The target was a protein of peptidase inhibitor family I36.

Target sequence: MFIPRTKIRGAATAAAMAATLIGLGAGTAGAADWPPLQEGGYLYAGSNGSGTVTAVDLDDLGTCHTPSRASLSIQIVSGSRSVVVYSGAGCTGASWASGSLAQSNLPWAALSYRVVPA

Starting antibody Fv, with VH and VL each numbered sequentially: VH: QVQLVQSGAEVKKPGSSVKVSCKASGGSISRTGISWVRQAPGQGLEWMGWIAIGFGKENYAQKFQGRVIITADESSNTAYMELNSLKSEDTAVYYCAKPAEPGPRGEISISPDGLAIWGQGTMVTVSS VL: DIVLTQTPLSLPVSLGDQASISCRSSQSLLDYYGITYFHWYLQKPGQSPKLLIYKVSNRASGVPDRFSGSGSGTDFTLKISRVEAEDLGVYFCSQTTFDPRTTFGAGTKLELK

This is the structural model for those sequences.
């Protein structure tokens, strides 16, 4: 059963890793199409961890972010933080929560997000 | 379809260690968390800790911190729980358990959802 | 740790009775987006525990609709509308935090009068 709304608390700085890992699958299973899991939160413009990455500052609780590109997938390895994505800009519309340990395609294109405690 | 099969019963002396195995079939341990829960005779359930090998994460109940080591071997699809410095009060049935399988297409989510799949249990008896 | 207190510890019934088991949490359980990670298990004699109800009110696969769960905050209830012989055993409530860290109630034994 897939359950994207998990609450786990942690902090990770994601910025340094995201750009270098896009599209670098190494495995042979379904997860091999994704970038390797690493600490932090990462929103991807494409499916399966592809395309331009938005590194999420997991320490920035509650602030709504509206990136210039919509997101279609996420990886998060945290422990105490979750990302909530929204279908509209400015954290409006439908919402979906990742939990603190997830690798998932989003249910729709997400235009905005915020970080919450997991 | 997913089954967890544990190693057989063990009798141990105080001060020794035990390592219980939990082999999964019909699903990969790389995409899930495995919890360990014990039950002393006539007593309730006690959570010991958890591992999510695909995320490189594990956590232990405070009571067992420093005495329990939970590991997993992806190539054999097996999780392990090792309990050190055994005492008579460690006599219990030890279970491994996991949530239902994650979704398709390489999606992985570790959730504090209910433990849907349990091993058969491993009796560990500690006596002098 | 979050302590779960079950009442009663023993619940004698006749077959066909309605049964109700309560579980109280020492702290309000987090409810993000309508989700509370609170669960019920049944352990029959000589068997491993089986998941009955997950996230307060959702029946696990194969669980009959005579089982229902409810509650929020600190107070949770499992109801069995008509007890059958196969329902006898020990019921445990459980919660899991975001770490995760799991705790169980002490159990309620459902047994024949």
């Amino acid at each position: 059963m897939f359950i994207p709304r998990t609450k786990i608390r942690g902090a990770a700085t994601a910025a340094a890793m995201a750009a270098t890992l896009i599209g670098l699958g190494a495995g042979t299973a379904g997860a091999a199409d994704w970038p390797p899991l690493q600490e932090g939160g990462y929103l991807y413009a494409g499916s399966n961890g592809s395309g331009t990455v938005t590194a999420v500052d997991l320490d920035d609780l509650g602030t709504c972010h509206t990136p210039s590109r919509a997101s279609l997938s996420i990886q998060i390895v945290s422990g105490s933080r979750s990302v909530v994505v929204y279908s509209g800009a400015g954290c409006t519309g439908a919402s979906w929560a990742s939990g603190s340990l997830a690798q998932s395609n989003l249910p729709w294109a997400a235009l905005s997000y915020r970080v919450v405690p997991a | 379809q997913v089954q967890l099969v544990q190693s057989g019963a063990e009798v141990k002396k105080p001060g020794s260690s035990v390592k219980v195995s939990c082999k999964a079939s019909g699903g990969s341990i790389s995409r899930t968390g495995i919890s360990w829960v014990r039950q002393a005779p006539g007593q309730g359930l006690e959570w010991m800790g958890w591992i999510a090998i695909g995320f490189g994460k594990e956590n232990y109940a405070q009571k067992f911190q420093g005495r329990v080591i939970i590991t997993a071997d992806e190539s054999s699809n097996t999780a392990y729980m090792e309990l050190n410095s055994l005492k008579s009060e460690d006599t219990a049935v030890y279970y491994c358990a996991k949530p239902a399988e994650p979704g398709p297409r390489g999606e992985i989510s570790i959730s504090p959802d209910g433990l849907a799949i349990w091993g058969q249990g491993t009796m560990v008896t500690v006596s002098s | 740790d979050i302590v779960l207190t079950q009442t009663p510890l023993s619940l004698p019934v006749s077959l066909g009775d309605q049964a109700s088991i309560s579980c109280r949490s020492s702290q309000s359980l987090l409810d993000y987006y309508g989700i509370t990670y609170f669960h019920w298990y049944l352990q029959k004699p000589g068997q491993s525990p089986k998941l009955l109800i997950y996230k307060v009110s959702n029946r696990a696969s194969g669980v009959p609709d005579r089982f229902s769960g409810s509650g929020s905050g600190t107070d949770f209830t499992l109801k069995i509308s008509r007890v059958e012989a196969e329902d006898l055993g020990v019921y445990f409530c459980s919660q899991t935090t975001f770490d995760p860290r799991t705790t169980f109630g002490a159990g309620t034994k459902l047994e024949l009068k």

All structures and outcomes described here were computed, and none was tested by experiment.

## Round 1: VL 98 and 99

After VL F98Y + D99N, the predicted affinity was higher. In CDR-L3, F98 had packed only against target A118. In a shifted pose, Y98 also reached target S82, A97 and V116 and formed a main-chain hydrogen bond with the backbone of target S100. D99 had merely grazed target G79, whereas neutral N99 hydrogen-bonded to that residue's backbone and, through its own backbone, to target S100. Neither mutation could be credited alone, and the pair became the incumbent.

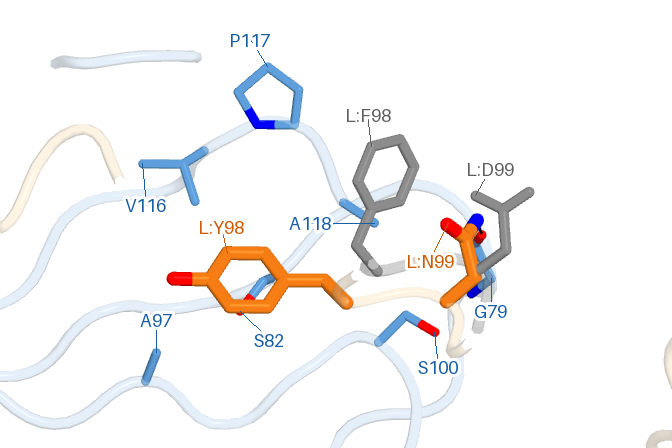
VL F98Y + D99N near target G79, S82, S100 and A118, with the old binder laid onto the new pose (old side chains gray, new ones orange, target residues blue). Each close-up shows one of several predicted models, with close polar atoms joined by dashes; the discussion ignores those that don't recur across predictions.

## Round 2: VL 98

VL Y98R weakened predicted binding. Arginine kept only the contact with target A118, and both VL 98 and 99 lost their hydrogen bonds to target S100. VL Y32 also left target P117, although VL Y33 gained target A97. A long, charged side chain probably suited this patch of small and nonpolar residues poorly. Y98 stayed.

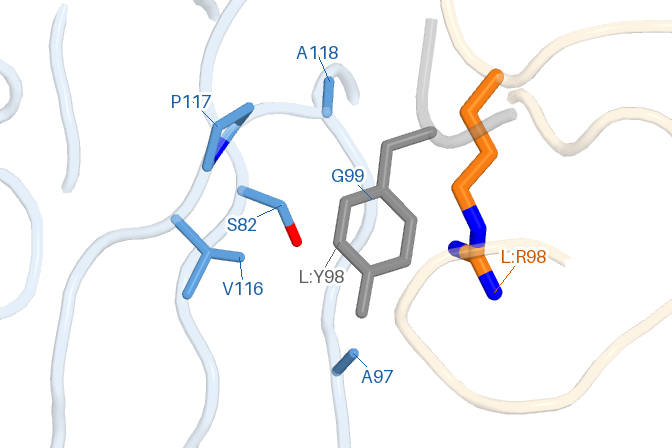
VL Y98R beside target S82, A97, V116 and A118.

## Round 3: VL 98

When VL Y98L was modeled, the complex was stabilized. Leucine gave up target A97 and V116 and picked up target G99, while keeping S82, A118 and the backbone bond with S100. An aromatic ring was evidently unnecessary, and a compact hydrophobe may have fitted more snugly. L98 entered the incumbent.

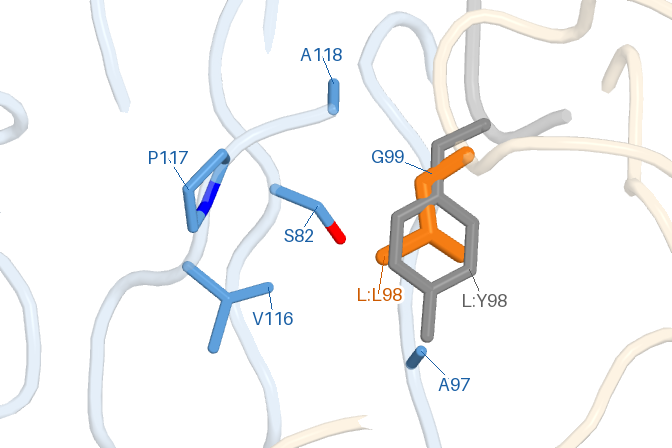
VL Y98L among target S82, A97, G99, V116 and A118.

## Round 4: VH 110

Predicted affinity was compromised by VH I110L. Both isomers packed against target L101 from CDR-H3, and leucine even added a backbone-to-backbone hydrogen bond with it. The contacts therefore did not explain the loss. I110 was retained.

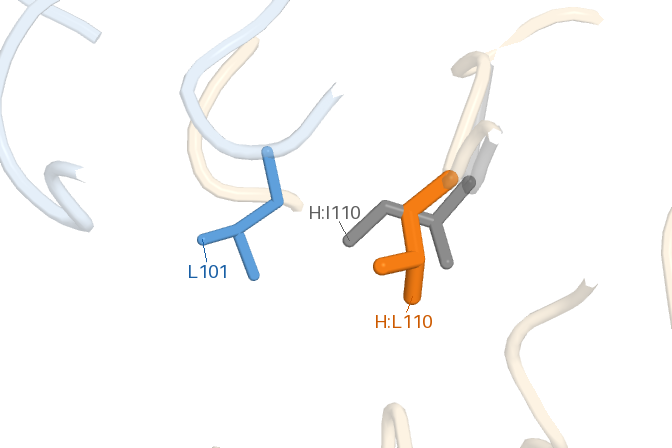
VH I110L against target L101.

## Round 5: VH 106 and VL 98

After VH G106N + VL L98F, the computed affinity was much lower, and the pose shifted. In CDR-H3, G106 had hydrogen-bonded through its backbone to target Q103; asparagine only brushed target W34, Q103, S104 and N105. F98 kept target G99 and A118 but lost S82, and its hydrogen bond to target S100 no longer joined the two backbones. Either mutation might have been responsible, and neither was kept.

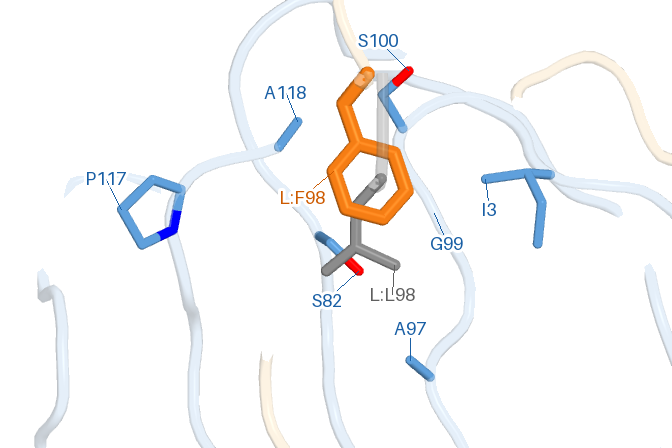
VL L98F near target S82, G99, S100 and A118.

## Round 6: VH 106

VH G106I greatly weakened predicted binding. Isoleucine packed against target S104, but the backbone bond to target Q103 vanished and the pose moved. VH E107 lost its hold on target S104 and N105, and VH I108 stopped packing against target Q103. New contacts, from VH R105 to target N105 and from VH E107 to target W34, did not compensate. Since asparagine had also lost the Q103 bond, the loop probably needed the small size or backbone freedom of glycine, which stayed.

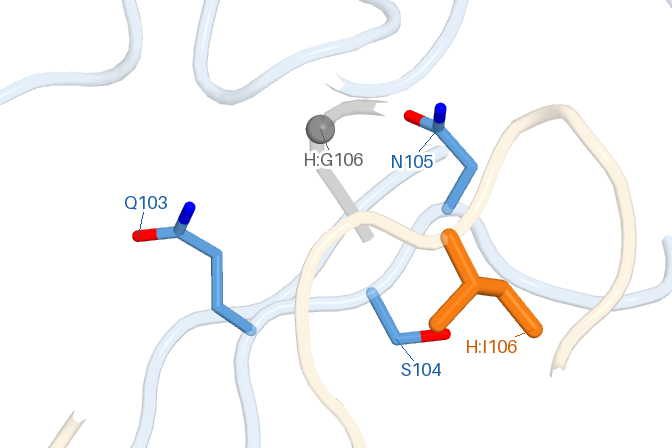
VH G106I beside target Q103, S104 and N105, with the old binder laid onto the new pose.

## Round 7: VH 30

With VH S30R, the modeled complex was stabilized. Neither serine nor arginine made a lasting target contact from this CDR-H1 position, so direct interactions offered no explanation. R30 joined the incumbent.

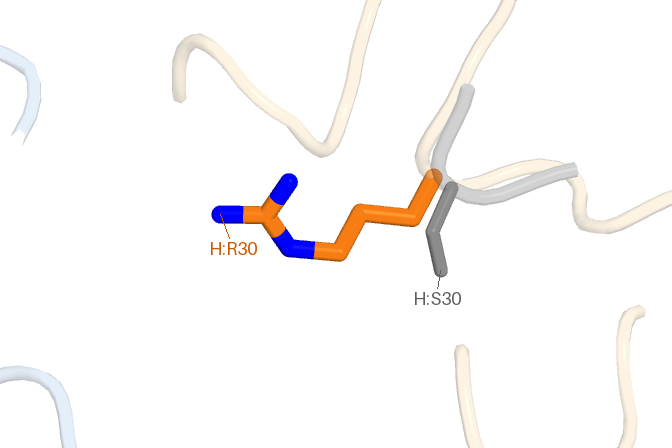
VH S30R, with no target residue close enough to be drawn.

## Round 8: VL 98

Predicted affinity was severely compromised by VL L98I. In the incumbent, leucine now touched target A97 as well as S82, G99 and A118. Isoleucine held only the latter two, and its hydrogen bond to target S100 ceased to link main chain to main chain. VL Y33 gained packing and a hydrogen bond with target R114, to no avail. Hydrophobicity was thus insufficient, perhaps because branching at the β-carbon crowded the backbone. L98 remained.

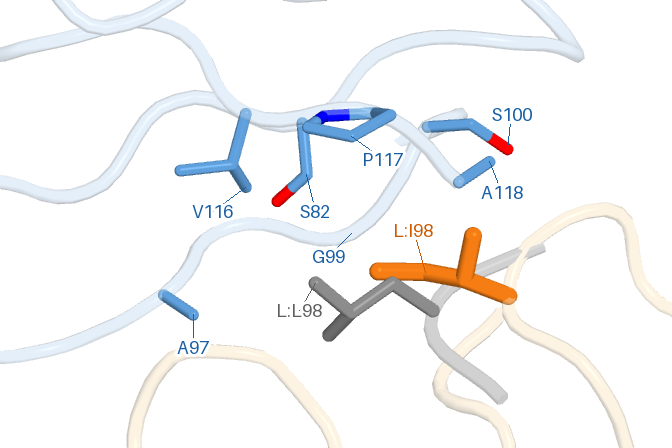
VL L98I among target S82, A97, G99, S100 and A118.

## Round 9: VL 99

After VL N99S, the predicted affinity was about the same. Serine preserved the backbone hydrogen bond to target S100 and traded asparagine's bond to the main chain of target G79 for one to that of target A118. Either small polar side chain apparently could find a partner here. The incumbent kept N99.

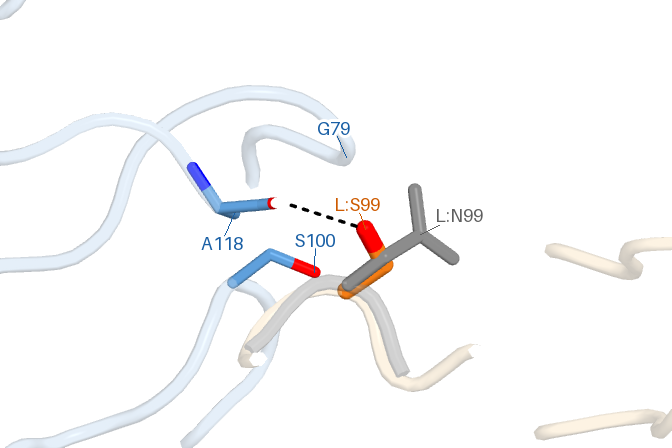
VL N99S near target G79, S100 and A118.

## Round 10: VH 54

VH G54Y left predicted binding essentially as it was. Glycine in CDR-H2 had scarcely reached target L37. Tyrosine packed against target L37 and Q103 and hydrogen-bonded to the latter, while VL Y33 gained contact with target R114. These additions brought no net benefit, possibly because replacing a flexible glycine carried a cost of its own. G54 stayed.

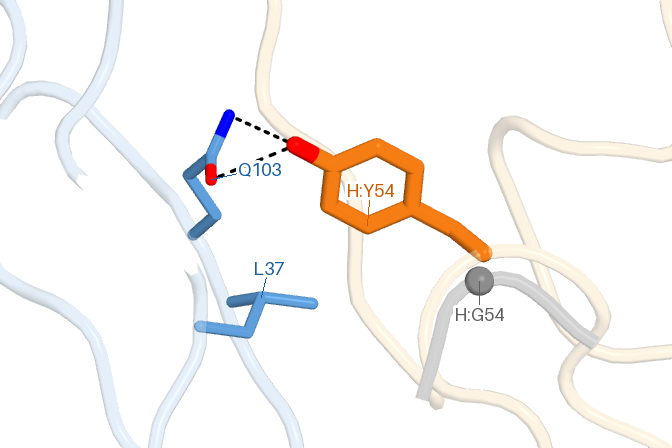
VH G54Y beside target L37 and Q103.

## Round 11: VL 98

When VL L98K was modeled, the complex was strongly destabilized. Of leucine's packing partners, lysine retained only target A118, and both VL 98 and 99 lost their hydrogen bonds to target S100. The resemblance to arginine suggested that a long cationic side chain could not seat this part of CDR-L3. L98 was retained.

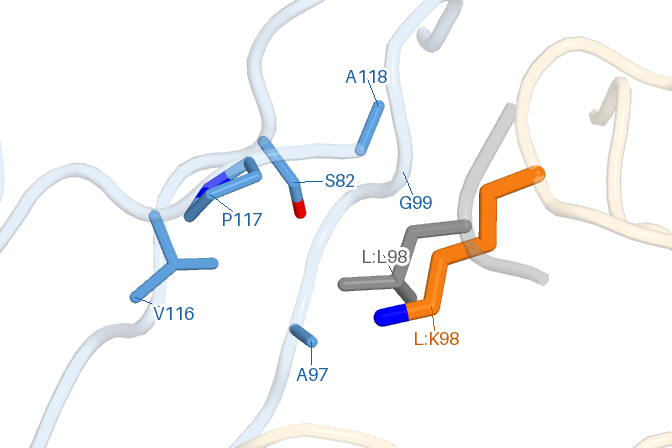
VL L98K near target S82, A97, G99 and A118.

## Round 12: VH 110

Predicted affinity was essentially unaltered by VH I110M. Methionine packed against target L101 as isoleucine had, preserving the nonpolar contact. Leucine had done so too and fared worse, so that contact alone could not account for the preferences here. The incumbent kept I110.

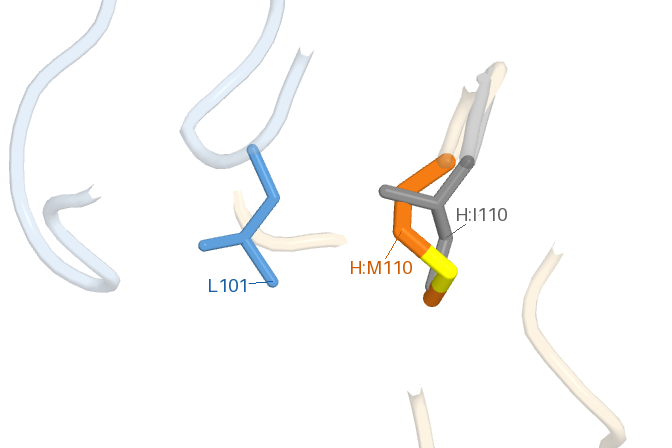
VH I110M against target L101.

## Round 13: VH 54

After VH G54E, the computed affinity was lower. Like glycine, glutamate made only glancing contact with target L37. It may have paid the cost of replacing glycine without tyrosine's offsetting contacts, while also placing an unpaired charge near a hydrophobic residue. G54 remained.

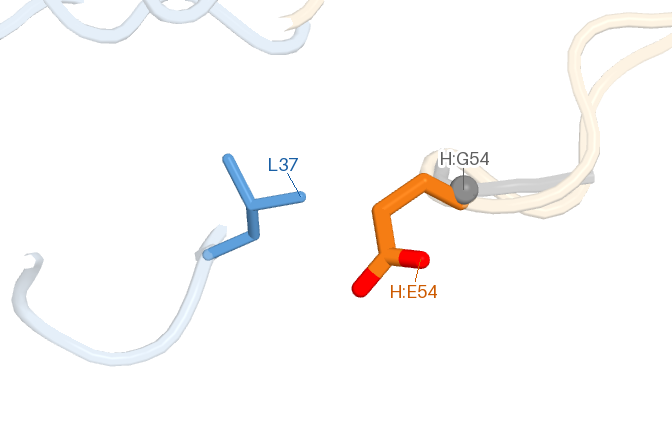
VH G54E near target L37.

## Round 14: VH 55

VH F55V greatly weakened predicted binding. From CDR-H2, phenylalanine had packed against target L37, V77, L101 and A102. The variant could not be placed on the target with confidence, so its contacts were unknown. Valine was probably too short to span this hydrophobic cluster, and F55 stayed.

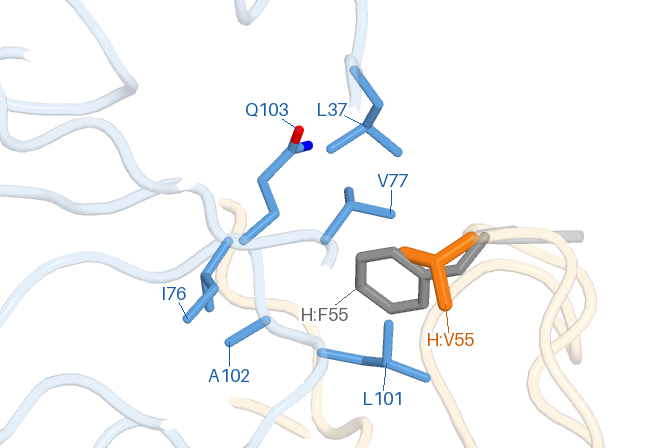
VH F55V near target L37, V77, L101 and A102, with the variant laid onto the earlier design's pose.

## The resulting design

The best design was the incumbent from round 7, carrying VH S30R + VL F98L + VL D99N. Its predicted binding was far better than that of the starting antibody, and its interface was modeled with confidence.

Its sequence: VH: QVQLVQSGAEVKKPGSSVKVSCKASGGSIRRTGISWVRQAPGQGLEWMGWIAIGFGKENYAQKFQGRVIITADESSNTAYMELNSLKSEDTAVYYCAKPAEPGPRGEISISPDGLAIWGQGTMVTVSS VL: DIVLTQTPLSLPVSLGDQASISCRSSQSLLDYYGITYFHWYLQKPGQSPKLLIYKVSNRASGVPDRFSGSGSGTDFTLKISRVEAEDLGVYFCSQTTLNPRTTFGAGTKLELK

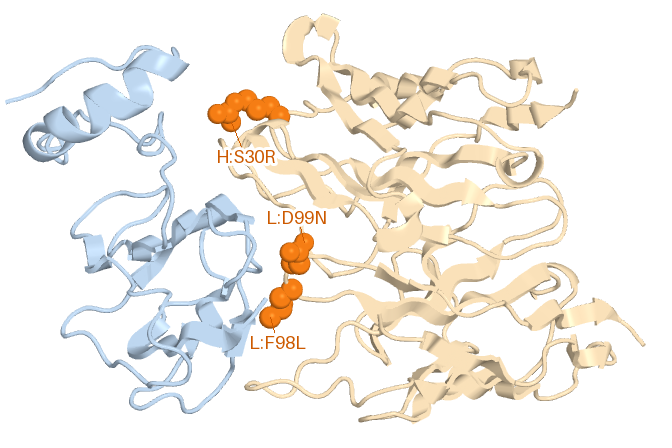
The whole final complex, with the target in pale blue, the binder in pale orange and side chains that differ from the start as orange spheres.

## What the predictions favored

The predictions favored hydrophobic cover around the target strand bearing L101, together with backbone hydrogen bonds along it. VH F55 supplied a large aromatic side chain, and VH 110 accepted isoleucine or methionine. VH W50 and K57 also packed against target L101, with K57 forming a salt bridge to target E39. Glycine was preferred at VH 106, where it and VH I108 hydrogen-bonded to target Q103, while VH E107 engaged target S104 and N105. VL Y32 and Y33 covered target V116 and V84, respectively. Of these residues, only F55, G106 and I110 were varied.

In CDR-L3, the models favored leucine at VL 98, followed by tyrosine; both reached target S82 and paired with the backbone of target S100. VL 99 accepted a small, neutral hydrogen-bonding residue, either asparagine or serine. Arginine at VH 30 helped for reasons the contacts did not reveal.

The predictions argued against positive charge or isoleucine at VL 98, bulk at VH 106, valine at VH 55, glutamate at VH 54 and leucine at VH 110. Added contacts alone were no guarantee of stronger predicted binding.